Q: The target is a helix-turn-helix protein from Hyphomicrobiales: MTGRDFSLLAAQIRAARGLLGWSQDYLAKGCKMHRSTLADLEGGKREPHEATLSVLMNELAAAGIQFTETGVQFRKWPPKTYVPSGVKSKK

The starting binder is a nanobody, numbered sequentially along its chain: EVQLVESGGGLVQPGGSLTLSCAASGFTFSNYAMAWYRQAPGKKRELVAFIFPGGYTSYMDSVKGRFTISRDNAKNSVYLQMNSLRAEDTAVYYCAAIDYAEGRTSWGQGTLVTVSS

Predicted complex (target, then binder):
């Protein structure tokens, strides 16, 4: 069994949610994924598929998050208001 | 301006190895996801390997275990080590910088890899 260490990636996703004030449920809904998928990723339990990571990166980037080598930051302060794709599909 | 310059392509026999390099400039390299794509004649361009700013990597299934993507943020460079090459790996390989915020991908000029006996 070969696993890869993705603890930095998981921490960066948690930190990005923290900067935005988003719950796991809110981000998962925004990315149209089950909360358990996000929870397993953030908890180091399951490595993300490329498609999952791509959706996460797109939504977080649209919300103003820039990933860096060891962290996350806002690209510009203050960030513009952004409603994730999976959330705004409801009126 | 984003500039990506690939090198290291060439002719190699099946089972052989090549290392591709990509020198990047014009952006904050350490903050970008970088990738290698390839395009064989008559086919659409496809993602081969991806590397996140923090070093997390992902690969297409057909190259897992044979190809390794890496980056050197101090040298603004990304690499693709290709081992156990097959005829099916013949393609033009492109370095790419992915801007998730703008939904844009910047491309290098490409480097040809030919795997033939």

A: Every structure here, and every gain, loss or tie in binding, is computed rather than measured.

Q: The binder's Thr57, in CDR2, hydrogen-bonds to the target's Arg4 through both backbone and side chain. What's the binding outcome of Thr57→Tyr?

A: No meaningful shift is predicted, so the starting design remains the baseline. Tyrosine lies against the target's Gly3 and Arg4, perhaps offsetting the lost hydrogen bonds.

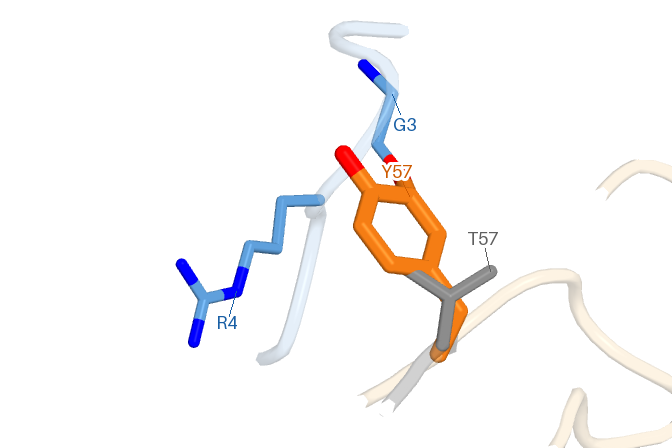
Thr57→Tyr beside the target's Gly3 and Arg4, with the old side chain gray, the new one orange and target residues blue. Dashes in these pictures mark polar contacts in a single prediction; the text counts only contacts that most of the models share.

Q: Phe52, in CDR2, touches the target's Leu9, Met57 and Phe67. Should I prioritize Phe52→Arg?

A: No, predicted binding falls. No reliable bound arrangement emerges, probably because this hydrophobic patch accommodates a charge poorly.

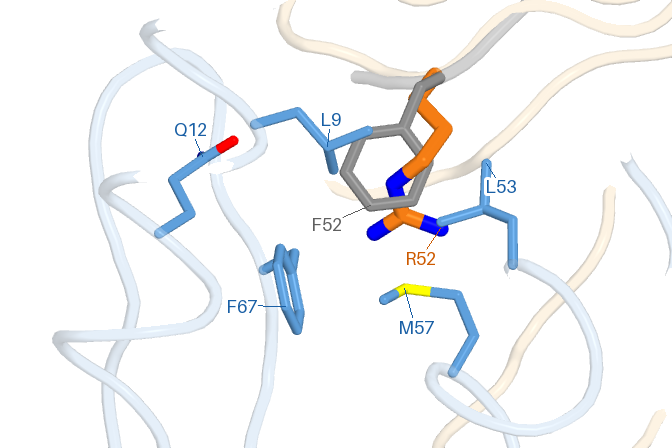
Phe52→Arg laid onto the earlier design's pose, near the target's Leu9, Met57 and Phe67.

Q: Gly103, in CDR3, has no consistent target contact. Claim: Gly103→Arg makes a better binder. Agree or disagree?

A: Agree, it is predicted to bind far better and becomes the baseline. Arginine meets the target's Asn58 and forms a salt bridge with its Glu59. That charge pairing likely outweighs the contact lost between binder Ala101 and target Arg75.

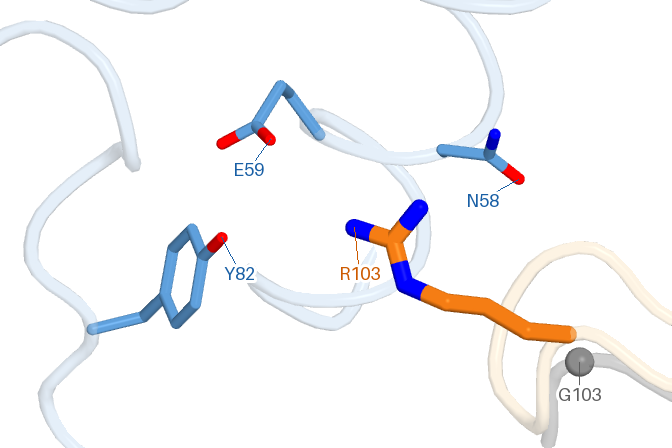
Gly103→Arg with the target's Asn58, Glu59 and Tyr82.

Q: Back at the binder's Phe52, against the target's Leu9, Met57 and Phe67, does Phe52→Leu lose affinity?

A: No, it gains predicted affinity and is carried forward. Of those partners leucine keeps only Met57, while binder Pro53 picks up target Phe67. A smaller hydrophobic side chain may let the loop settle more comfortably.

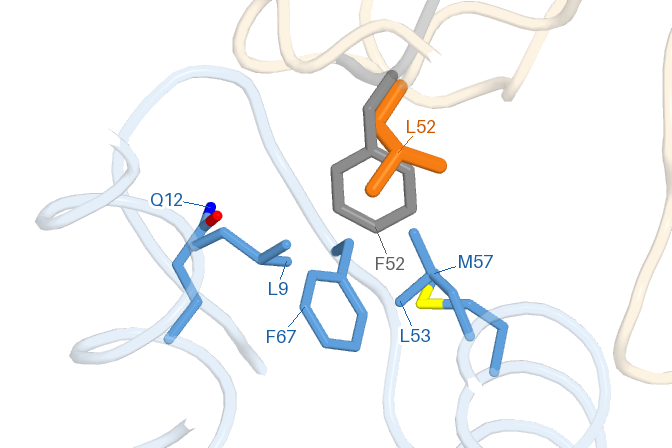
Phe52→Leu among the target's Leu9, Met57 and Phe67.

Q: The binder's Arg103 engages the target's Asn58 and Glu59. Does Arg103→Thr disrupt association?

A: Yes, modelled association weakens, so arginine stays. Threonine holds no lasting contact, presumably being too short and lacking the charge to pair with the glutamate.

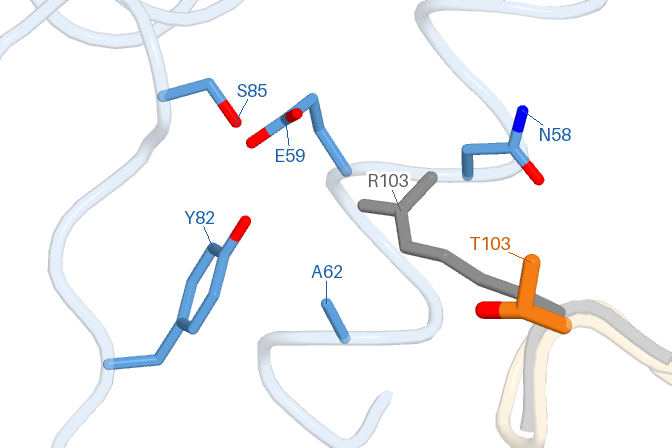
Arg103→Thr near the target's Asn58 and Glu59.

Q: Asn31, in CDR1, rests on the target's Gln66 and makes a backbone hydrogen bond to it, while binder Arg103 pairs with target Glu59. What's the outcome of Asn31→His + Arg103→Asn?

A: No real change is predicted, and the baseline stands. Histidine adds contact with the target's Thr68, while the salt bridge disappears. A gain may cancel a loss, though neither mutation is isolated.

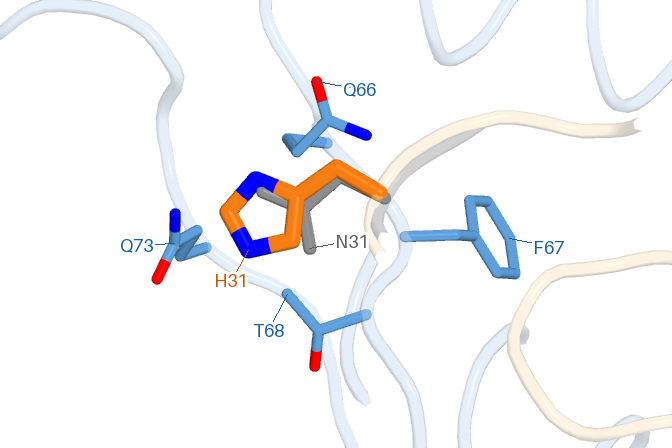
Asn31→His beside the target's Gln66 and Thr68.

Q: Binder Asn31 contacts target Gln66, and Phe50 in CDR2 touches the target's Glu50 and Leu53. Should I prioritize Asn31→Phe + Phe50→Met?

A: Yes, predicted binding rises, making this the baseline. Phenylalanine keeps the backbone bond and adds target Thr68. Methionine keeps only target Leu53, which binder Leu52 now also reaches. The nonpolar surfaces may fit better, but neither mutation can take the credit alone.

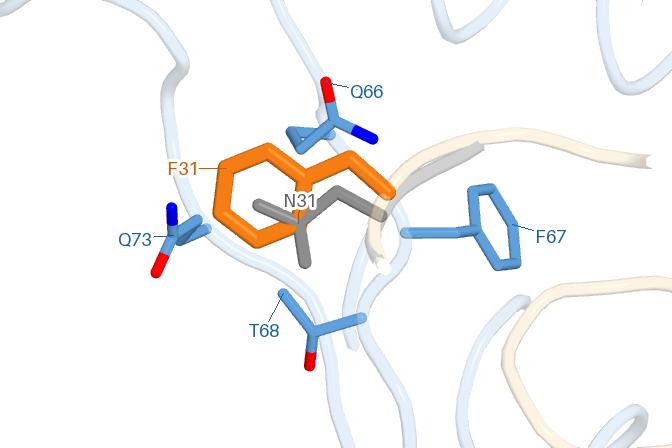
Asn31→Phe beside the target's Gln66 and Thr68.

Q: In CDR2, Pro53 sits against the target's Phe67 and Thr68, and Gly54 grazes its Leu8, Thr68 and Glu69. Claim: Pro53→Arg + Gly54→Val beats the baseline. Agree or disagree?

A: Disagree; it is predicted to bind far worse, with no dependable placement on the target. Proline and glycine often shape tight turns, so bulkier replacements may distort or crowd the loop.

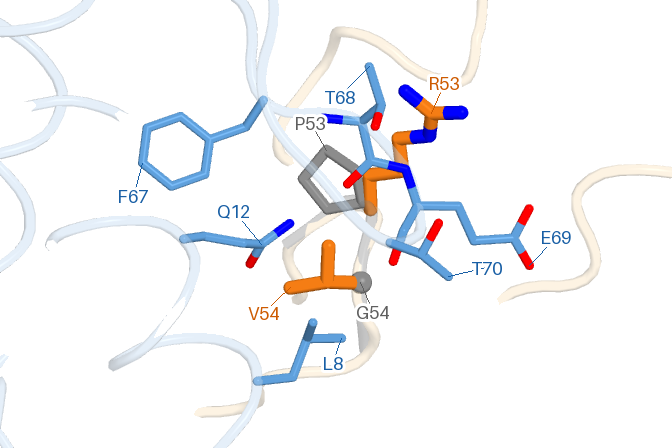
Pro53→Arg + Gly54→Val laid onto the earlier design's pose, near the target's Leu8, Phe67, Thr68 and Glu69.

Q: The binder's Phe31 contacts the target's Gln66 and Thr68. Does Phe31→Thr lose affinity?

A: No, predicted affinity is preserved, and the baseline keeps phenylalanine. Threonine touches only target Gln66, without the backbone bond, suggesting that the ring is dispensable.

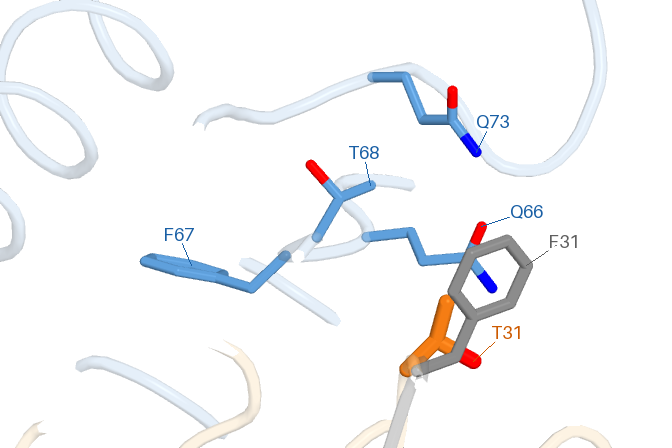
Phe31→Thr beside the target's Gln66 and Thr68.

Q: Tyr100, in CDR3, lies against the target's Met57 and Asn58. Does Tyr100→Ile disrupt association?

A: Yes, severely, in the prediction. Isoleucine keeps both partners and adds target Ala61, but the binder's Leu47, Met50 and Tyr56 lose their packing against the target's Glu50, Leu53 and Glu47, respectively. Replacing the flat ring with a branched side chain may shift the whole binder.

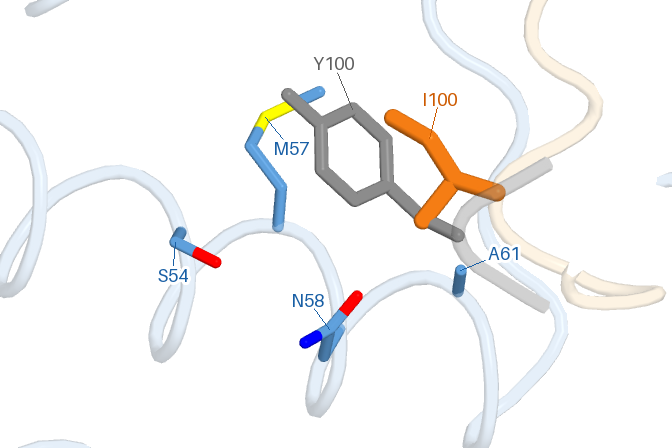
Tyr100→Ile with the target's Met57, Asn58 and Ala61.

Q: Ser58, in CDR2, only brushes the target's Glu50. What does Ser58→Val do to binding?

A: Nothing meaningful is predicted, so serine stays. Valine makes fuller contact with that glutamate while binder Met50 loses target Leu53, possibly an even trade.

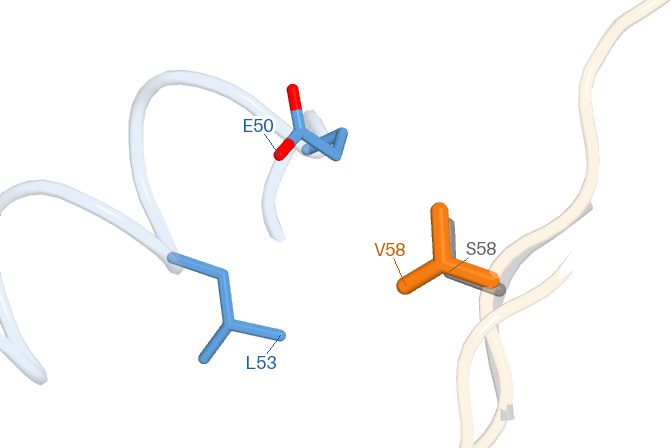
Ser58→Val near the target's Glu50 and Leu53.

Q: The binder's Leu52 now rests on the target's Leu53. Is Leu52→Ile worth prioritizing?

A: No, computed binding falls. Isoleucine contacts the target's Met57 instead. The two side chains are equal in size, so the position of the branch probably matters.

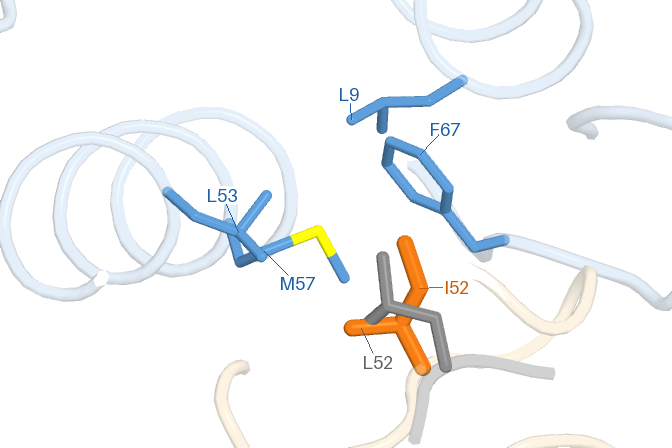
Leu52→Ile among the target's Leu9, Leu53 and Met57.

Q: The binder's Gly54 skims the target's Leu8, Thr68 and Glu69. Claim: Gly54→Asp binds better. Agree or disagree?

A: Disagree; the prediction is about equal, and glycine stays. Aspartate reaches the target's Leu8, Gln12 and Glu69, but placing like charges together may cancel the benefit.

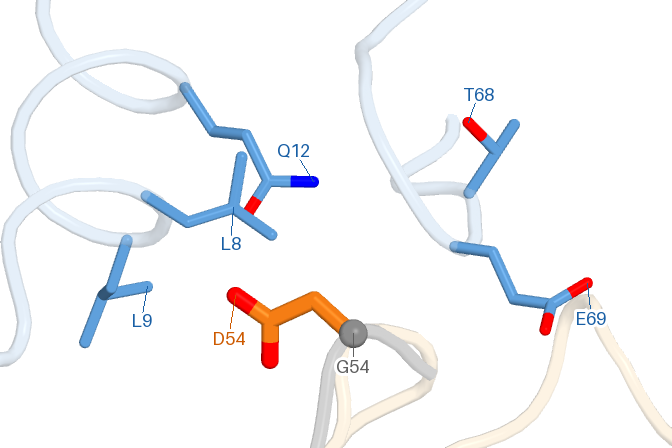
Gly54→Asp with the target's Leu8, Gln12 and Glu69.

Q: Tyr56, in CDR2, nestles among the target's Phe6, Leu9, Glu47, Pro48 and Leu53, hydrogen-bonding to the glutamate. Does Tyr56→Gln lose affinity?

A: Yes, a large loss is predicted. Glutamine retains only target Phe6 and Leu9, and binder Thr57 loses its bonds to target Arg4. New contacts, including a hydrogen bond from binder Ser58 to the backbone of target Pro48, apparently cannot replace the broad ring and its hydroxyl.

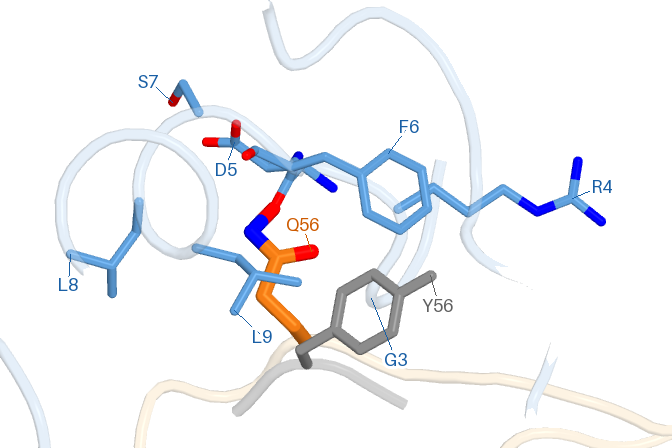
Tyr56→Gln near the target's Arg4, Phe6 and Leu9.

Q: The binder's Thr57 hydrogen-bonds to the target's Arg4. Does Thr57→Ser disrupt association?

A: No, modelled association is unaffected, and the baseline holds. Serine makes the same bonds, so threonine's methyl group seems to add little.

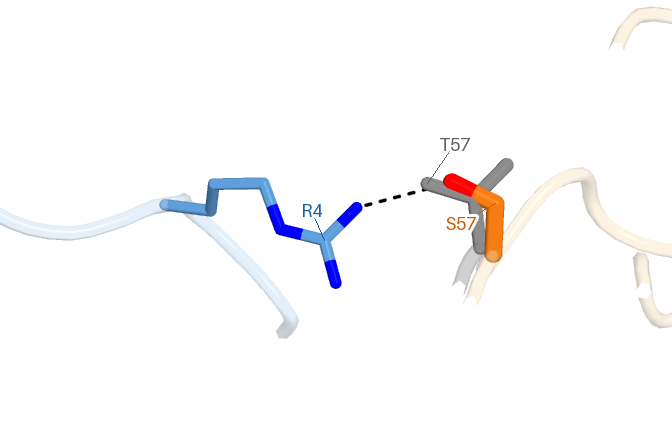
Thr57→Ser beside the target's Arg4.

Q: Binder Phe31 touches the target's Gln66 and Thr68, and binder Thr57 bonds to its Arg4. What's the outcome of Phe31→Gln + Thr57→Trp?

A: A reduction in predicted binding. Glutamine gives up target Thr68, and tryptophan trades the side-chain hydrogen bond for packing against target Arg4. Binder Tyr56 also bonds to that arginine and stops lying against target Glu47. This rearrangement may be the cost, though the two mutations' effects cannot be separated.

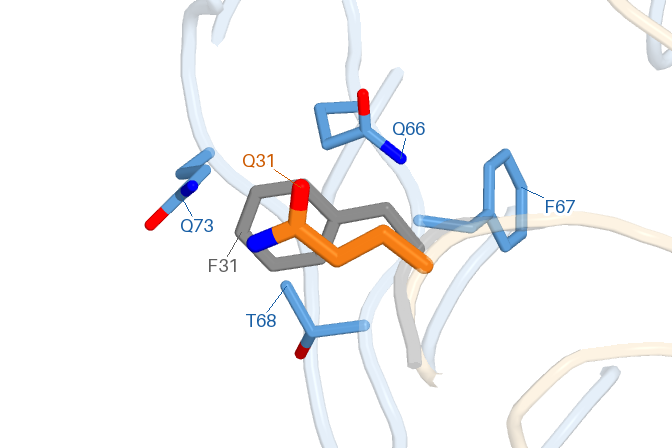
Phe31→Gln beside the target's Gln66 and Thr68.

Q: With binder Phe31 still against the target's Gln66 and Thr68, should I prioritize Phe31→Ile?

A: There's no particular reason to; expected binding is unchanged, as is the baseline. Isoleucine keeps both contacts and the backbone bond, so an aliphatic side chain appears to serve equally well.

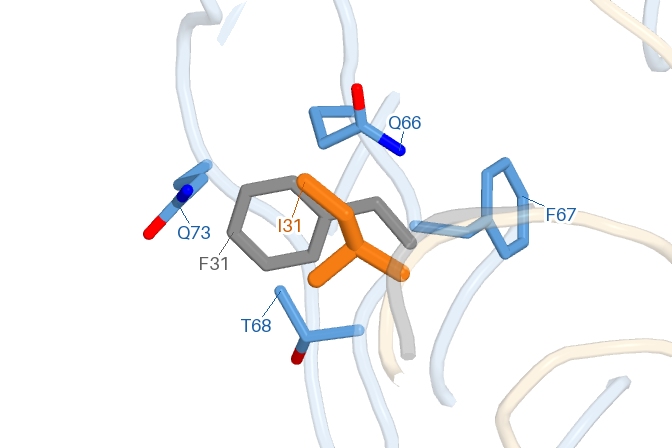
Phe31→Ile beside the target's Gln66 and Thr68.

Q: Binder Phe31 has those same partners, and binder Leu52 touches target Leu53. Claim: Phe31→Asp + Leu52→Phe improves on the baseline. Agree or disagree?

A: Disagree; predicted binding is far worse. Aspartate loses target Thr68, while phenylalanine spans the target's Leu9, Leu53 and Met57. Binder Met50 loses its contact, and binder Thr57 its side-chain bond. The ring may crowd its neighbours, consistent with leucine's earlier advantage, but the new charge could also contribute.

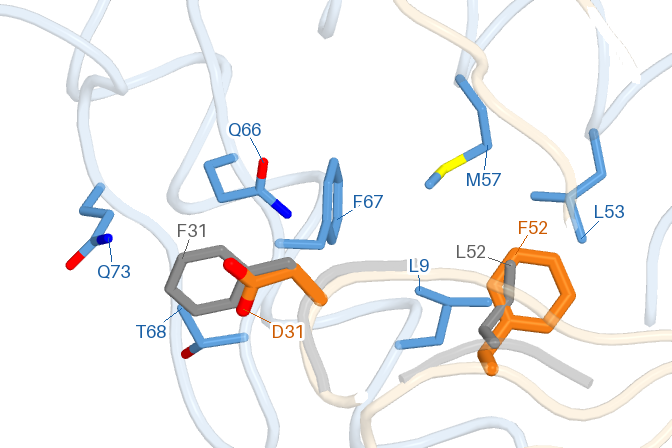
Phe31→Asp + Leu52→Phe with the target's Leu9, Leu53, Met57, Gln66 and Thr68.

Q: Does Leu52→Asp, replacing the binder's leucine against target Leu53, lose affinity?

A: Yes, predicted affinity drops sharply. Aspartate only grazes target Leu9, binder Met50 moves from target Leu53 to Glu50, and binder Thr57 loses its bonds to target Arg4. Burying a charge in this hydrophobic patch is probably costly.

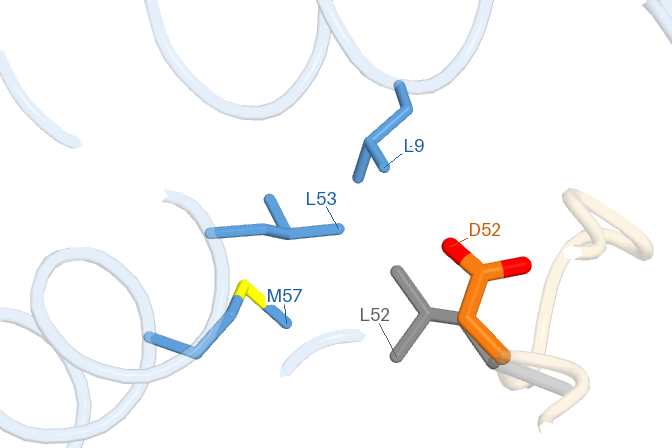
Leu52→Asp among the target's Leu9, Leu53 and Met57.

Q: Which design is best overall?

A: The one carrying Asn31→Phe + Phe50→Met + Phe52→Leu + Gly103→Arg. It is predicted to bind far better than the start, with a confidently modelled interface: EVQLVESGGGLVQPGGSLTLSCAASGFTFSFYAMAWYRQAPGKKRELVAMILPGGYTSYMDSVKGRFTISRDNAKNSVYLQMNSLRAEDTAVYYCAAIDYAERRTSWGQGTLVTVSS

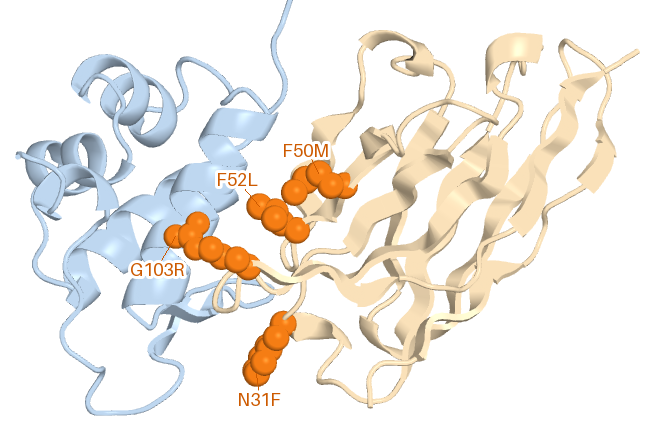
The final complex, with the target pale blue, the binder pale orange and side chains that differ from the start as orange spheres.

Q: What does this target want from a binder?

A: The predictions favor tyrosines at binder positions 56 and 100. The first covers the target's Phe6, Leu9, Pro48 and Leu53 and bonds to its Glu47, while the second lies on its Met57 and Asn58. They also favor arginine at binder position 103, reaching target Glu59, and leucine at 52, where both hydrophobicity and shape seem to matter.

Other binder positions look more forgiving. Position 31 accepts phenylalanine, isoleucine or threonine, 57 accepts threonine, serine or tyrosine, 54 tolerates aspartate and 58 tolerates valine. The binder's Met50 is supported only as part of a paired change.

The predictions argue against a charge of either sign, isoleucine or phenylalanine at binder position 52, against Tyr56→Gln, Tyr100→Ile and Arg103→Thr, and against making Pro53 and Gly54 bulkier together. Extra contacts at one position are a poor guide on their own, because they can come with losses elsewhere in the interface.